# Reading a minibinder's interface with a CENP-V/GFA domain

A tryptophan, the only one in this binding site, sits near the start of the target chain, on a surface rich in prolines and methionines. The target is a CENP-V/GFA domain-containing protein from Teratosphaeriaceae, and its partner is a helical minibinder of 68 residues.

Target sequence: MPDFPWPEATEEEATYDLHCHCGTIRYTITISPPLYAEHSAKGDQYPAVECACSWCQRNGEICVHPLSKNVKWIHGGDHRNEYYFGKKIAPHWFCKTCASTLGGDMGPLMKKMGMEERMTINLRMLKDFDRTKLKINPVTAMKEAQPKYEDYIDRLYAESNEK

Starting binder: NEGLTPEEKQNLGFEIFHKFVYIPQQPDKDPDPEQEERLMRLLRAARTGAMSLREVMAELDEIAAELQ

Predicted structure:
């Protein structure tokens, strides 16, 4: 089966270094085609996604979805903490020390859909992050995913006043 | 499909894929087995090109509305 919606792999692949802000968690991703057009002789470019869900909006995540087998935890992989929301199916990772958000594990969802396992990887953790070099697809499908962005401060004050 | 640039098709493909992720996670109801089968058929149709991406999106929106 074609690997919808991702492009077919080409003969050109590249490996990129990522780390959290404090540097405790260091990892690589390998993708094809390369992330940047100038890394491909043909100008092919791996697509990134900017999702509208409340998690991605609050954290400013810009993600790619490498195959899980192509993500390697070089140091500090066990220093990830996990956050679950919505139906709590997929973990969202952040660094226990600096709170950098790394992405999450789409593997179980992909497997349920009969597709090869992938991770969501936040490109803001790239060693040399530069938004202007990325092919970014804004995606709105998850805008209504729970929890939606809500200002809960008014609820907290209302609860304190009920005494 | 006709009239969409390659960039528009790529973006629509990601919109559709995220709908497949989102619909089973809707808070009010889980899809029943018939709806799950419909979702899997639509995913296969999108992956193989048996349906246009616009047709797939329209069917996904119908399923999402049924779960509201």
């Amino acid at each position: 089966m074609p690997d919808f919606p991702w492009p077919e792999a080409t003969e050109e692949e590249a490996t990129y270094d990522l780390h959290c802000h404090c540097g405790t968690i260091r990892y690589t991703i390998t993708i094809s085609p390369p992330l940047y057009a100038e890394h491909s002789a043909k100008g092919d470019q791996y697509p990134a996604v900017e999702c509208a869900c409340s998690w991605c909006q609050r954290n400013g995540e810009i993600c790619v979805h490498p195959l899980s087998k192509n993500v390697k935890w070089i140091h500090g992989g066990d220093h990830r903490n996990e956050y679950y929301f919505g139906k709590k199916i997929a973990p969202h990772w952040f660094c226990k020390t600096c709170a950098s958000t790394l992405g999450g594990d789409m593997g179980p969802l992909m497997k349920k859909m009969g597709m090869e396992e992938r991770m969501t990887i936040n490109l803001r953790m790239l060693k040399d992050f530069d938004r202007t070099k990325l092919k970014i697809n804004p995606v709105t499908a998850m805008k209504e995913a729970q929890p939606k962005y809500e200002d809960y401060i008014d609820r907290l004050y209302a609860e304190s006043n009920e005494k | 499909n006709e009239g969409l640039t390659p960039e528009e098709k790529q973006n629509l493909g990601f919109e559709i894929f995220h709908k497949f992720v989102y619909i089973p996670q809707q808070p009010d109801k889980d899809p029943d087995p018939e709806q799950e089968e419909r979702l899997m058929r639509l995913l296969r149709a999108a992956r193989t090109g048996a349906m246009s991406l616009r047709e797939v999106m329209a069917e996904l929106d119908e399923i999402a509305a049924e779960l509201q």

Every structure and binding change here comes from a computational model judging predicted interfaces, and none is measured.

## Helix 1 and the loop beyond it

What happens with E15Y? The binder's Glu15, on helix 1, rests against target Val139 and Thr140, hydrogen bonding to the Thr140 side chain and the backbone of Thr140 and Ala141. The result is a large predicted loss, and the model cannot place the binder reliably. A bulky ring probably cannot reproduce the carboxylate's bonds.

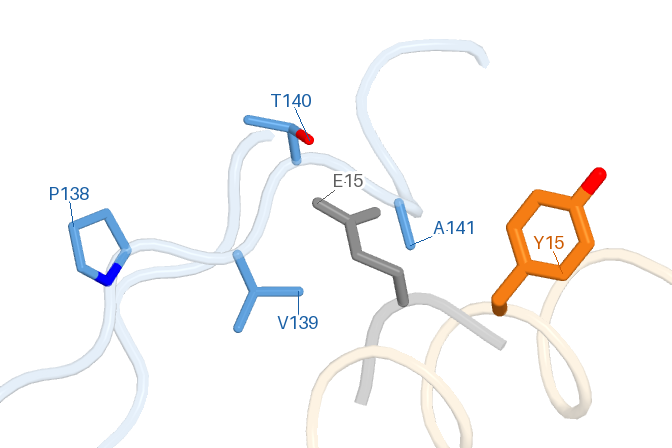
E15Y beside target Pro138, Val139, Thr140 and Ala141, with the old side chain gray, the new one orange and target residues blue. Each close-up shows one of several predicted models, with close polar atoms joined by dashes; the text counts only contacts that most of the models share.

How does Q26M fare, in the loop where the binder's Gln26 only grazes target Lys87? It is predicted to bind better and becomes the working design. Met26 hydrogen bonds to Lys87 through its backbone, and binder Val21 now meets target Met142. Neither contact uses the new side chain, so the benefit may lie in how the loop settles.

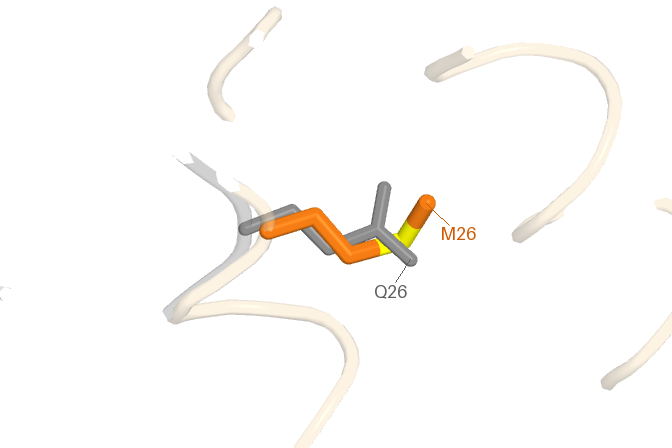
Q26M, with no target residue near enough to be drawn.

What does the added hydroxyl of F17Y do? On helix 1, Phe17 lies among target Pro5, Trp6, Met106, Met110, Met113 and Met115. The modelled interaction gets much weaker. Tyr17 loses Met106 and Met115, and binder His18 leaves target Val49, although binder Gln10 gains a hydrogen bond to target Lys135. This greasy pocket probably accommodates a polar group poorly.

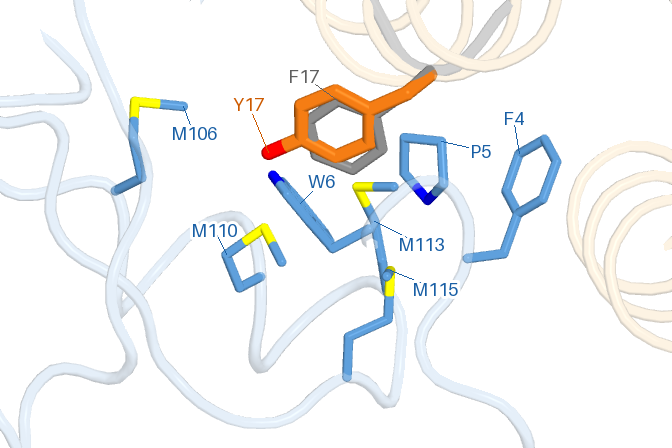
F17Y among target Phe4, Pro5, Trp6, Met106, Met110, Met113 and Met115.

What if F17Q changes that same pocket residue while R47E replaces a helix 2 arginine lying against target Met1, Phe4 and Met115? The pair underperforms badly in silico, with no dependable binding arrangement. Losing the buried ring is a plausible cause, but its effect cannot be separated from the charge reversal.

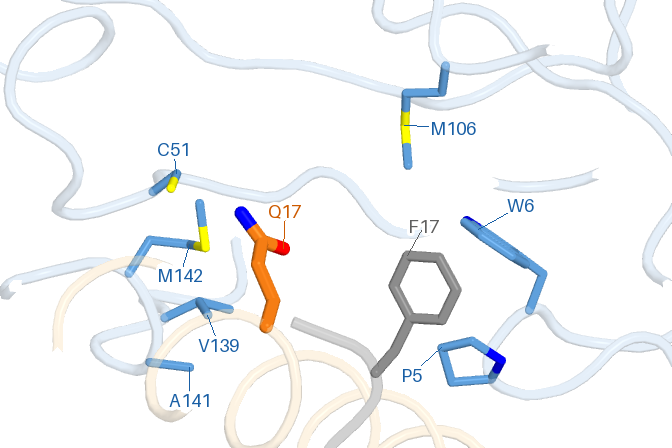
F17Q laid onto the earlier design's pose, near target Pro5, Trp6, Met106 and Met142.

And L43K, where the helix 2 leucine touches target Met113 and Met115? This step is predicted to be strongly deleterious. Lys43 keeps only Met115, and binder Val21 loses target Met142, though binder Gln25 reaches target Leu109. A charge likely suits these methionines poorly.

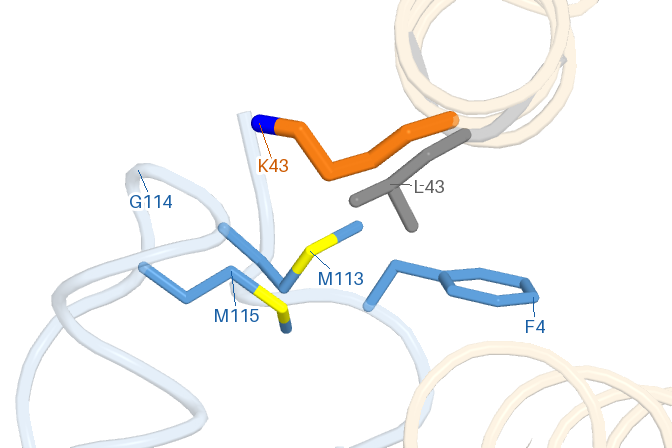
L43K beside target Phe4, Met113, Gly114 and Met115.

Back on helix 1, what comes of E15Q, which puts an amide in place of the carboxylate bonded to target Thr140 and Ala141? The variant is predicted to bind far worse. Gln15 touches Ala141 without the hydrogen bonds, and binder His18, Val21 and Tyr22 all lose contacts. With the tyrosine result, this suggests that the target loop prefers a charged acceptor for its backbone NH groups.

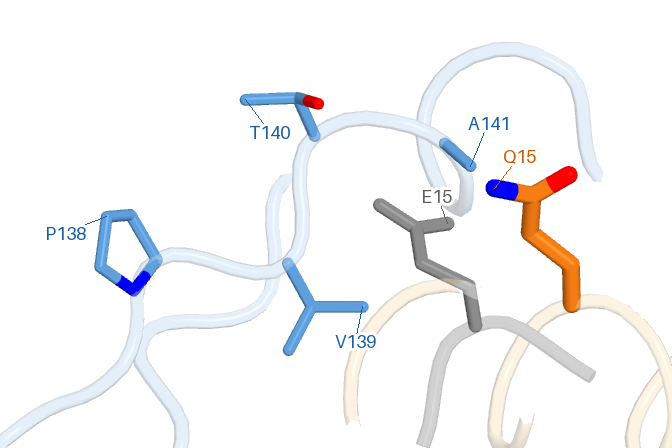
E15Q beside target Pro138, Val139, Thr140 and Ala141.

One turn earlier, binder Asn11 hydrogen bonds to the backbone of target Pro138, so what follows from N11D? A predicted loss follows. Asp11 gives up the bond and merely brushes target Asn137. Proline's backbone offers only a carbonyl oxygen, and a negative charge beside it is probably unfavorable.

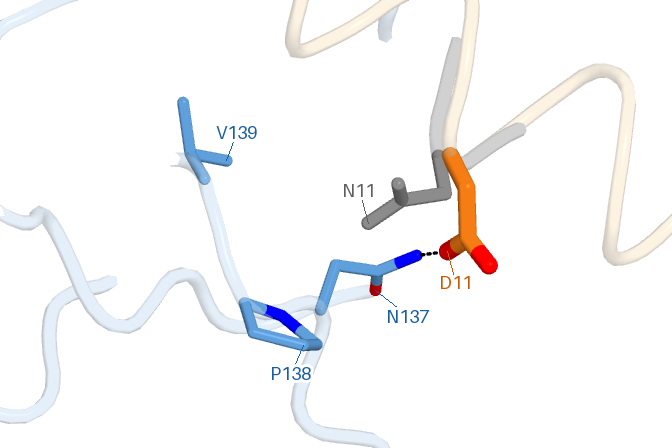
N11D beside target Asn137, Pro138 and Val139.

## The middle and far end of helix 1

What do F20Q and P27E do together? Phe20 on helix 1 skims target Met113, and Pro27 in the loop has just as little contact with target Lys87. The predicted loss is large, and no reliable complex emerges. Such light contacts do not explain it, though either residue might help maintain the binder's shape.

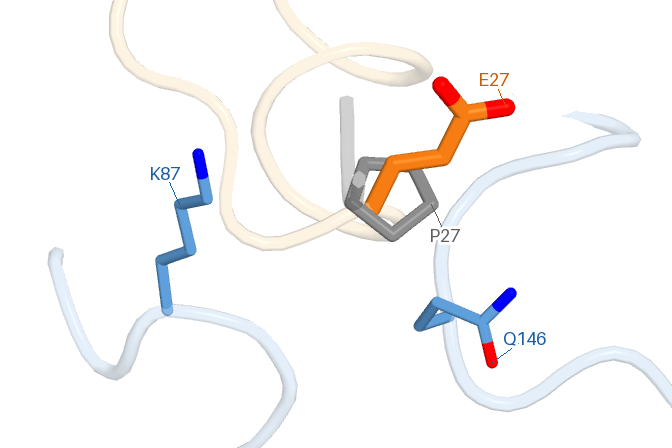
P27E laid onto the earlier design's pose, near target Lys87 and Gln146.

How about H18F with P24Y, both on helix 1? His18 sits against target Val49, Val139 and Met142, while Pro24 scarcely reaches target Lys87. The pair outperforms the working design in silico, and both substitutions join Q26M.

Phe18 keeps the histidine's partners and adds target His65, while Tyr24 lies against target Lys112 and Met113. Binder Gln25 forms a backbone hydrogen bond with Lys87, binder Met26 trades its own bond for contact with target Phe85 and Gly86, and binder Leu43 loses target Met115. Broader nonpolar contact may explain the gain, but neither substitution can be credited alone.

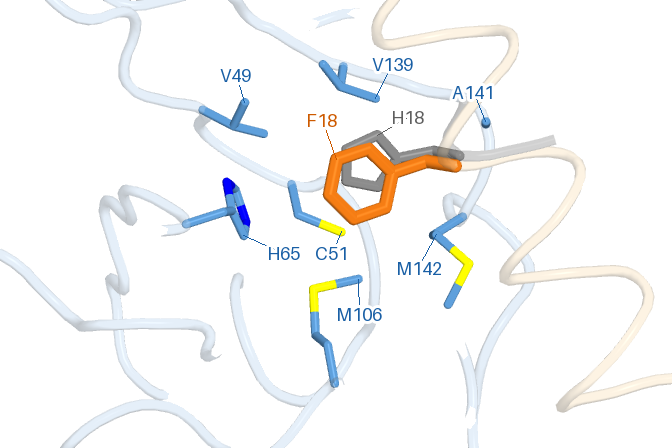
H18F among target Val49, His65, Val139 and Met142.

Does Y24F make a difference, taking the hydroxyl off the ring next to target Lys112 and Met113? It is predicted to be neutral, so Tyr24 stays. Phe24 holds the same partners, although binder Lys19 loses target Ala141. The hydroxyl appears to contribute little.

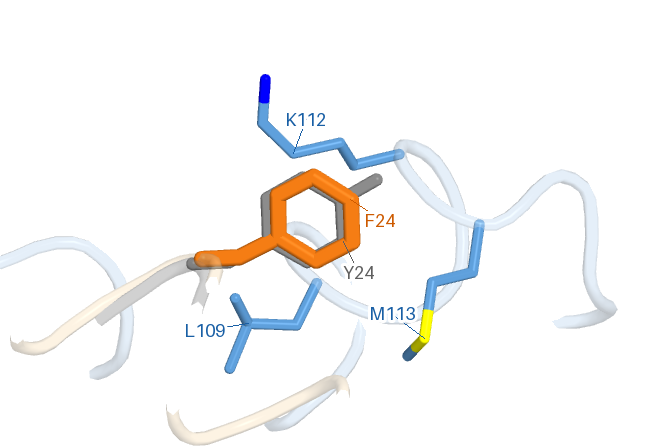
Y24F beside target Leu109, Lys112 and Met113.

What about F14L, where the helix 1 ring spans target Pro5, Trp6, Pro47, Val49 and Asn137? Predicted binding is about the same, and Phe14 remains. Leu14 drops Trp6 and Pro47, binder Gln10 moves its hydrogen bond from Asn137 to the Pro5 backbone, and binder Leu43 regains target Met115. A smaller hydrophobic side chain seems sufficient, perhaps helped by these adjustments.

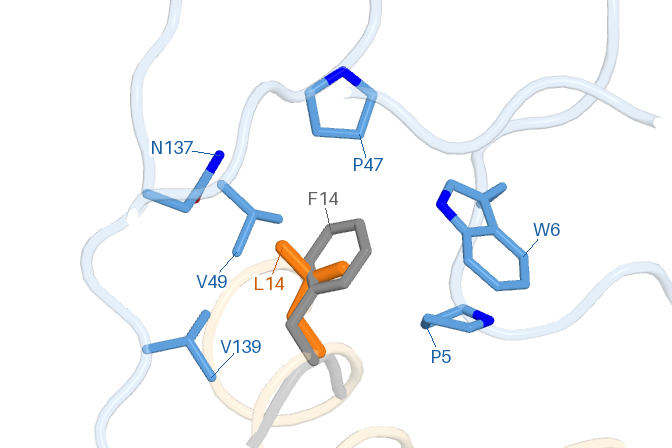
F14L among target Pro5, Trp6, Pro47, Val49 and Asn137.

## The rim of the interface

On helix 2, Glu36 makes only glancing contact with target Lys112, so how does the charge reversal E36K play out? The modelled interaction holds steady, and the substitution is not kept. Lys36 finds no lasting partner, while binder Leu43 gains target Met115 and binder Lys19 loses target Ala141. The position is probably too peripheral for its charge to matter.

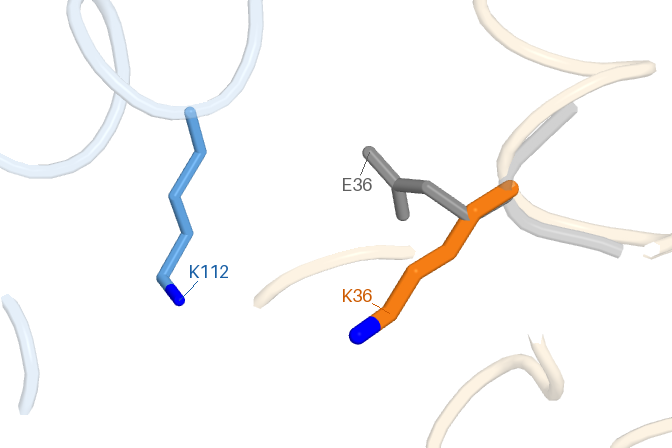
E36K near target Lys112.

What if E36N neutralizes that same glutamate while Q25V replaces the helix 1 glutamine bonded, backbone to backbone, to target Lys87? There is no clear predicted gain or loss, and neither is adopted. Val25 keeps the bond, which needs no particular side chain, and adds target Leu109. Asn36 has no stable contact, and binder Lys19 again loses target Ala141.

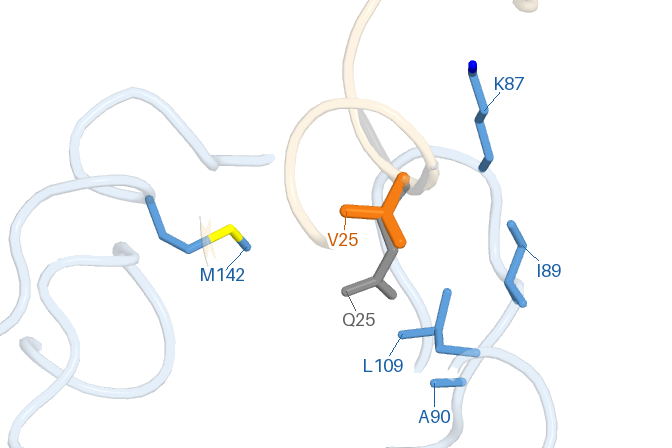
Q25V near target Lys87, Ile89, Ala90, Leu109 and Met142.

How do two acids, I23D and Y24E, fare at the end of helix 1? Ile23 lightly brushes target Lys87, and Tyr24 covers target Lys112 and Met113. This design is predicted to bind much worse. Glu24 forms a salt bridge with Lys112 and touches target Leu109, but leaves Met113. Binder Asn11, Glu15 and Asp30 also lose contacts with target Pro138, Thr140 and Lys87, respectively. The new bridge apparently cannot offset this disruption, which either acid could cause.

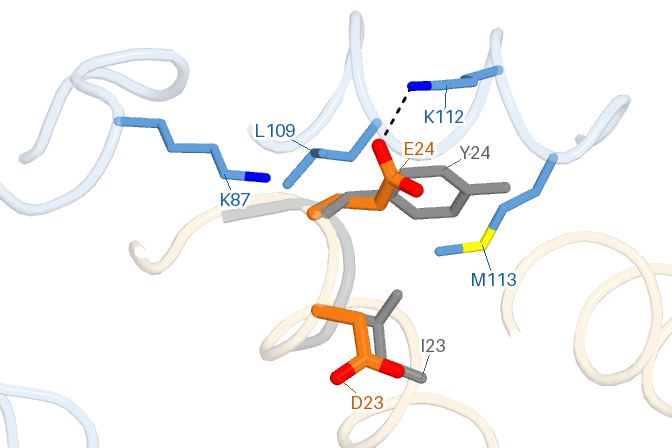
I23D and Y24E near target Lys87, Leu109, Lys112 and Met113.

What does N11M bring, putting a nonpolar side chain where the binder's asparagine bonds to target Pro138? Little changes in silico, and Asn11 stays. Met11 lies along target Asn137 and Pro138, binder Arg47 bonds to the backbone of target Pro2, and binder Lys19 loses target Ala141. Nonpolar contact can seemingly stand in for the hydrogen bond, whereas aspartate offers neither.

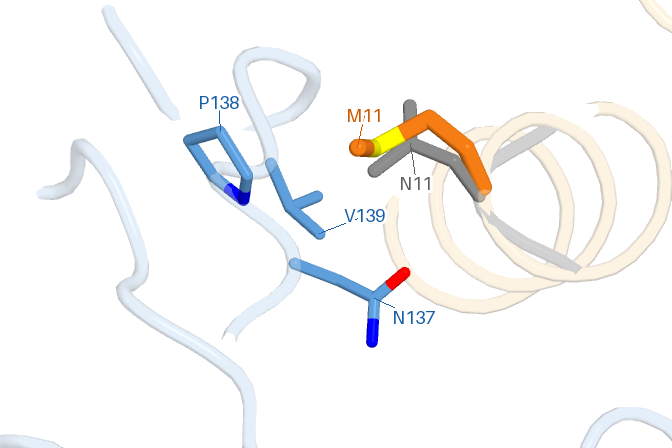
N11M beside target Asn137, Pro138 and Val139.

And if N11Q lengthens that same asparagine while Y24L replaces the ring against target Lys112 and Met113? The step is predicted to be neutral, leaving the working design unchanged. Gln11 preserves the bond to target Pro138, Leu24 contacts target Leu109 and Met113, and binder Leu43 recovers target Met115. Each replacement plausibly retains the chemistry its position uses.

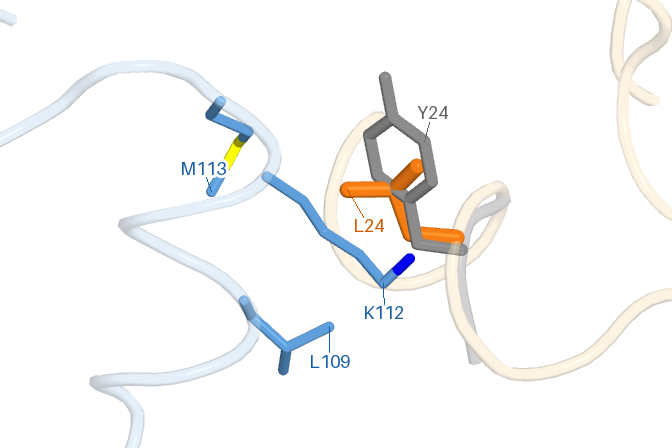
Y24L beside target Leu109, Lys112 and Met113.

## The whole interface

The best design carries H18F, P24Y and Q26M. It is predicted to bind far better than the starting binder, and its interface is modelled with confidence.

Final binder: NEGLTPEEKQNLGFEIFFKFVYIYQMPDKDPDPEQEERLMRLLRAARTGAMSLREVMAELDEIAAELQ

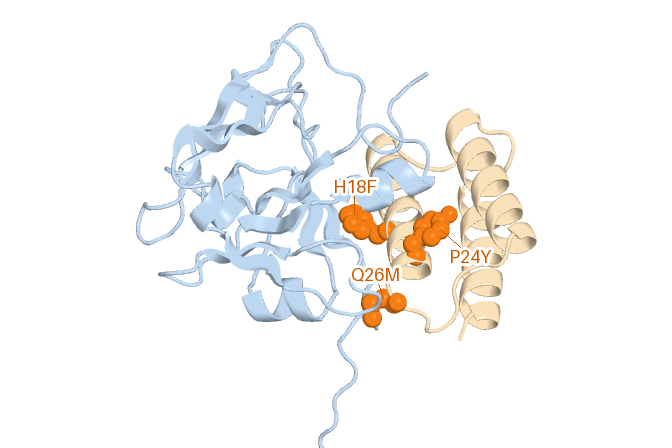
The final complex, with the target pale blue, the binder pale orange and side chains that differ from the start as orange spheres.

So what does this target want? The predictions favor an interface carried by binder helix 1, with Glu15 bonding to the target's Thr140 and Ala141, and Phe17 filling the pocket between target Trp6 and the methionines. They also favor Phe18 and Tyr24 as a pair, and Met26 in a loop running past target Lys87.

Other binder positions allow some choice. Position 14 accepts phenylalanine or leucine, position 24 an aromatic ring or leucine, and position 11 an amide or methionine, while position 36 seems indifferent to charge. The predictions argue against replacing Glu15, even with glutamine, and against added polarity at 17, lysine at 43 or aspartate at 11. They likewise disfavor paired acids at 23 and 24, and F20Q combined with P27E.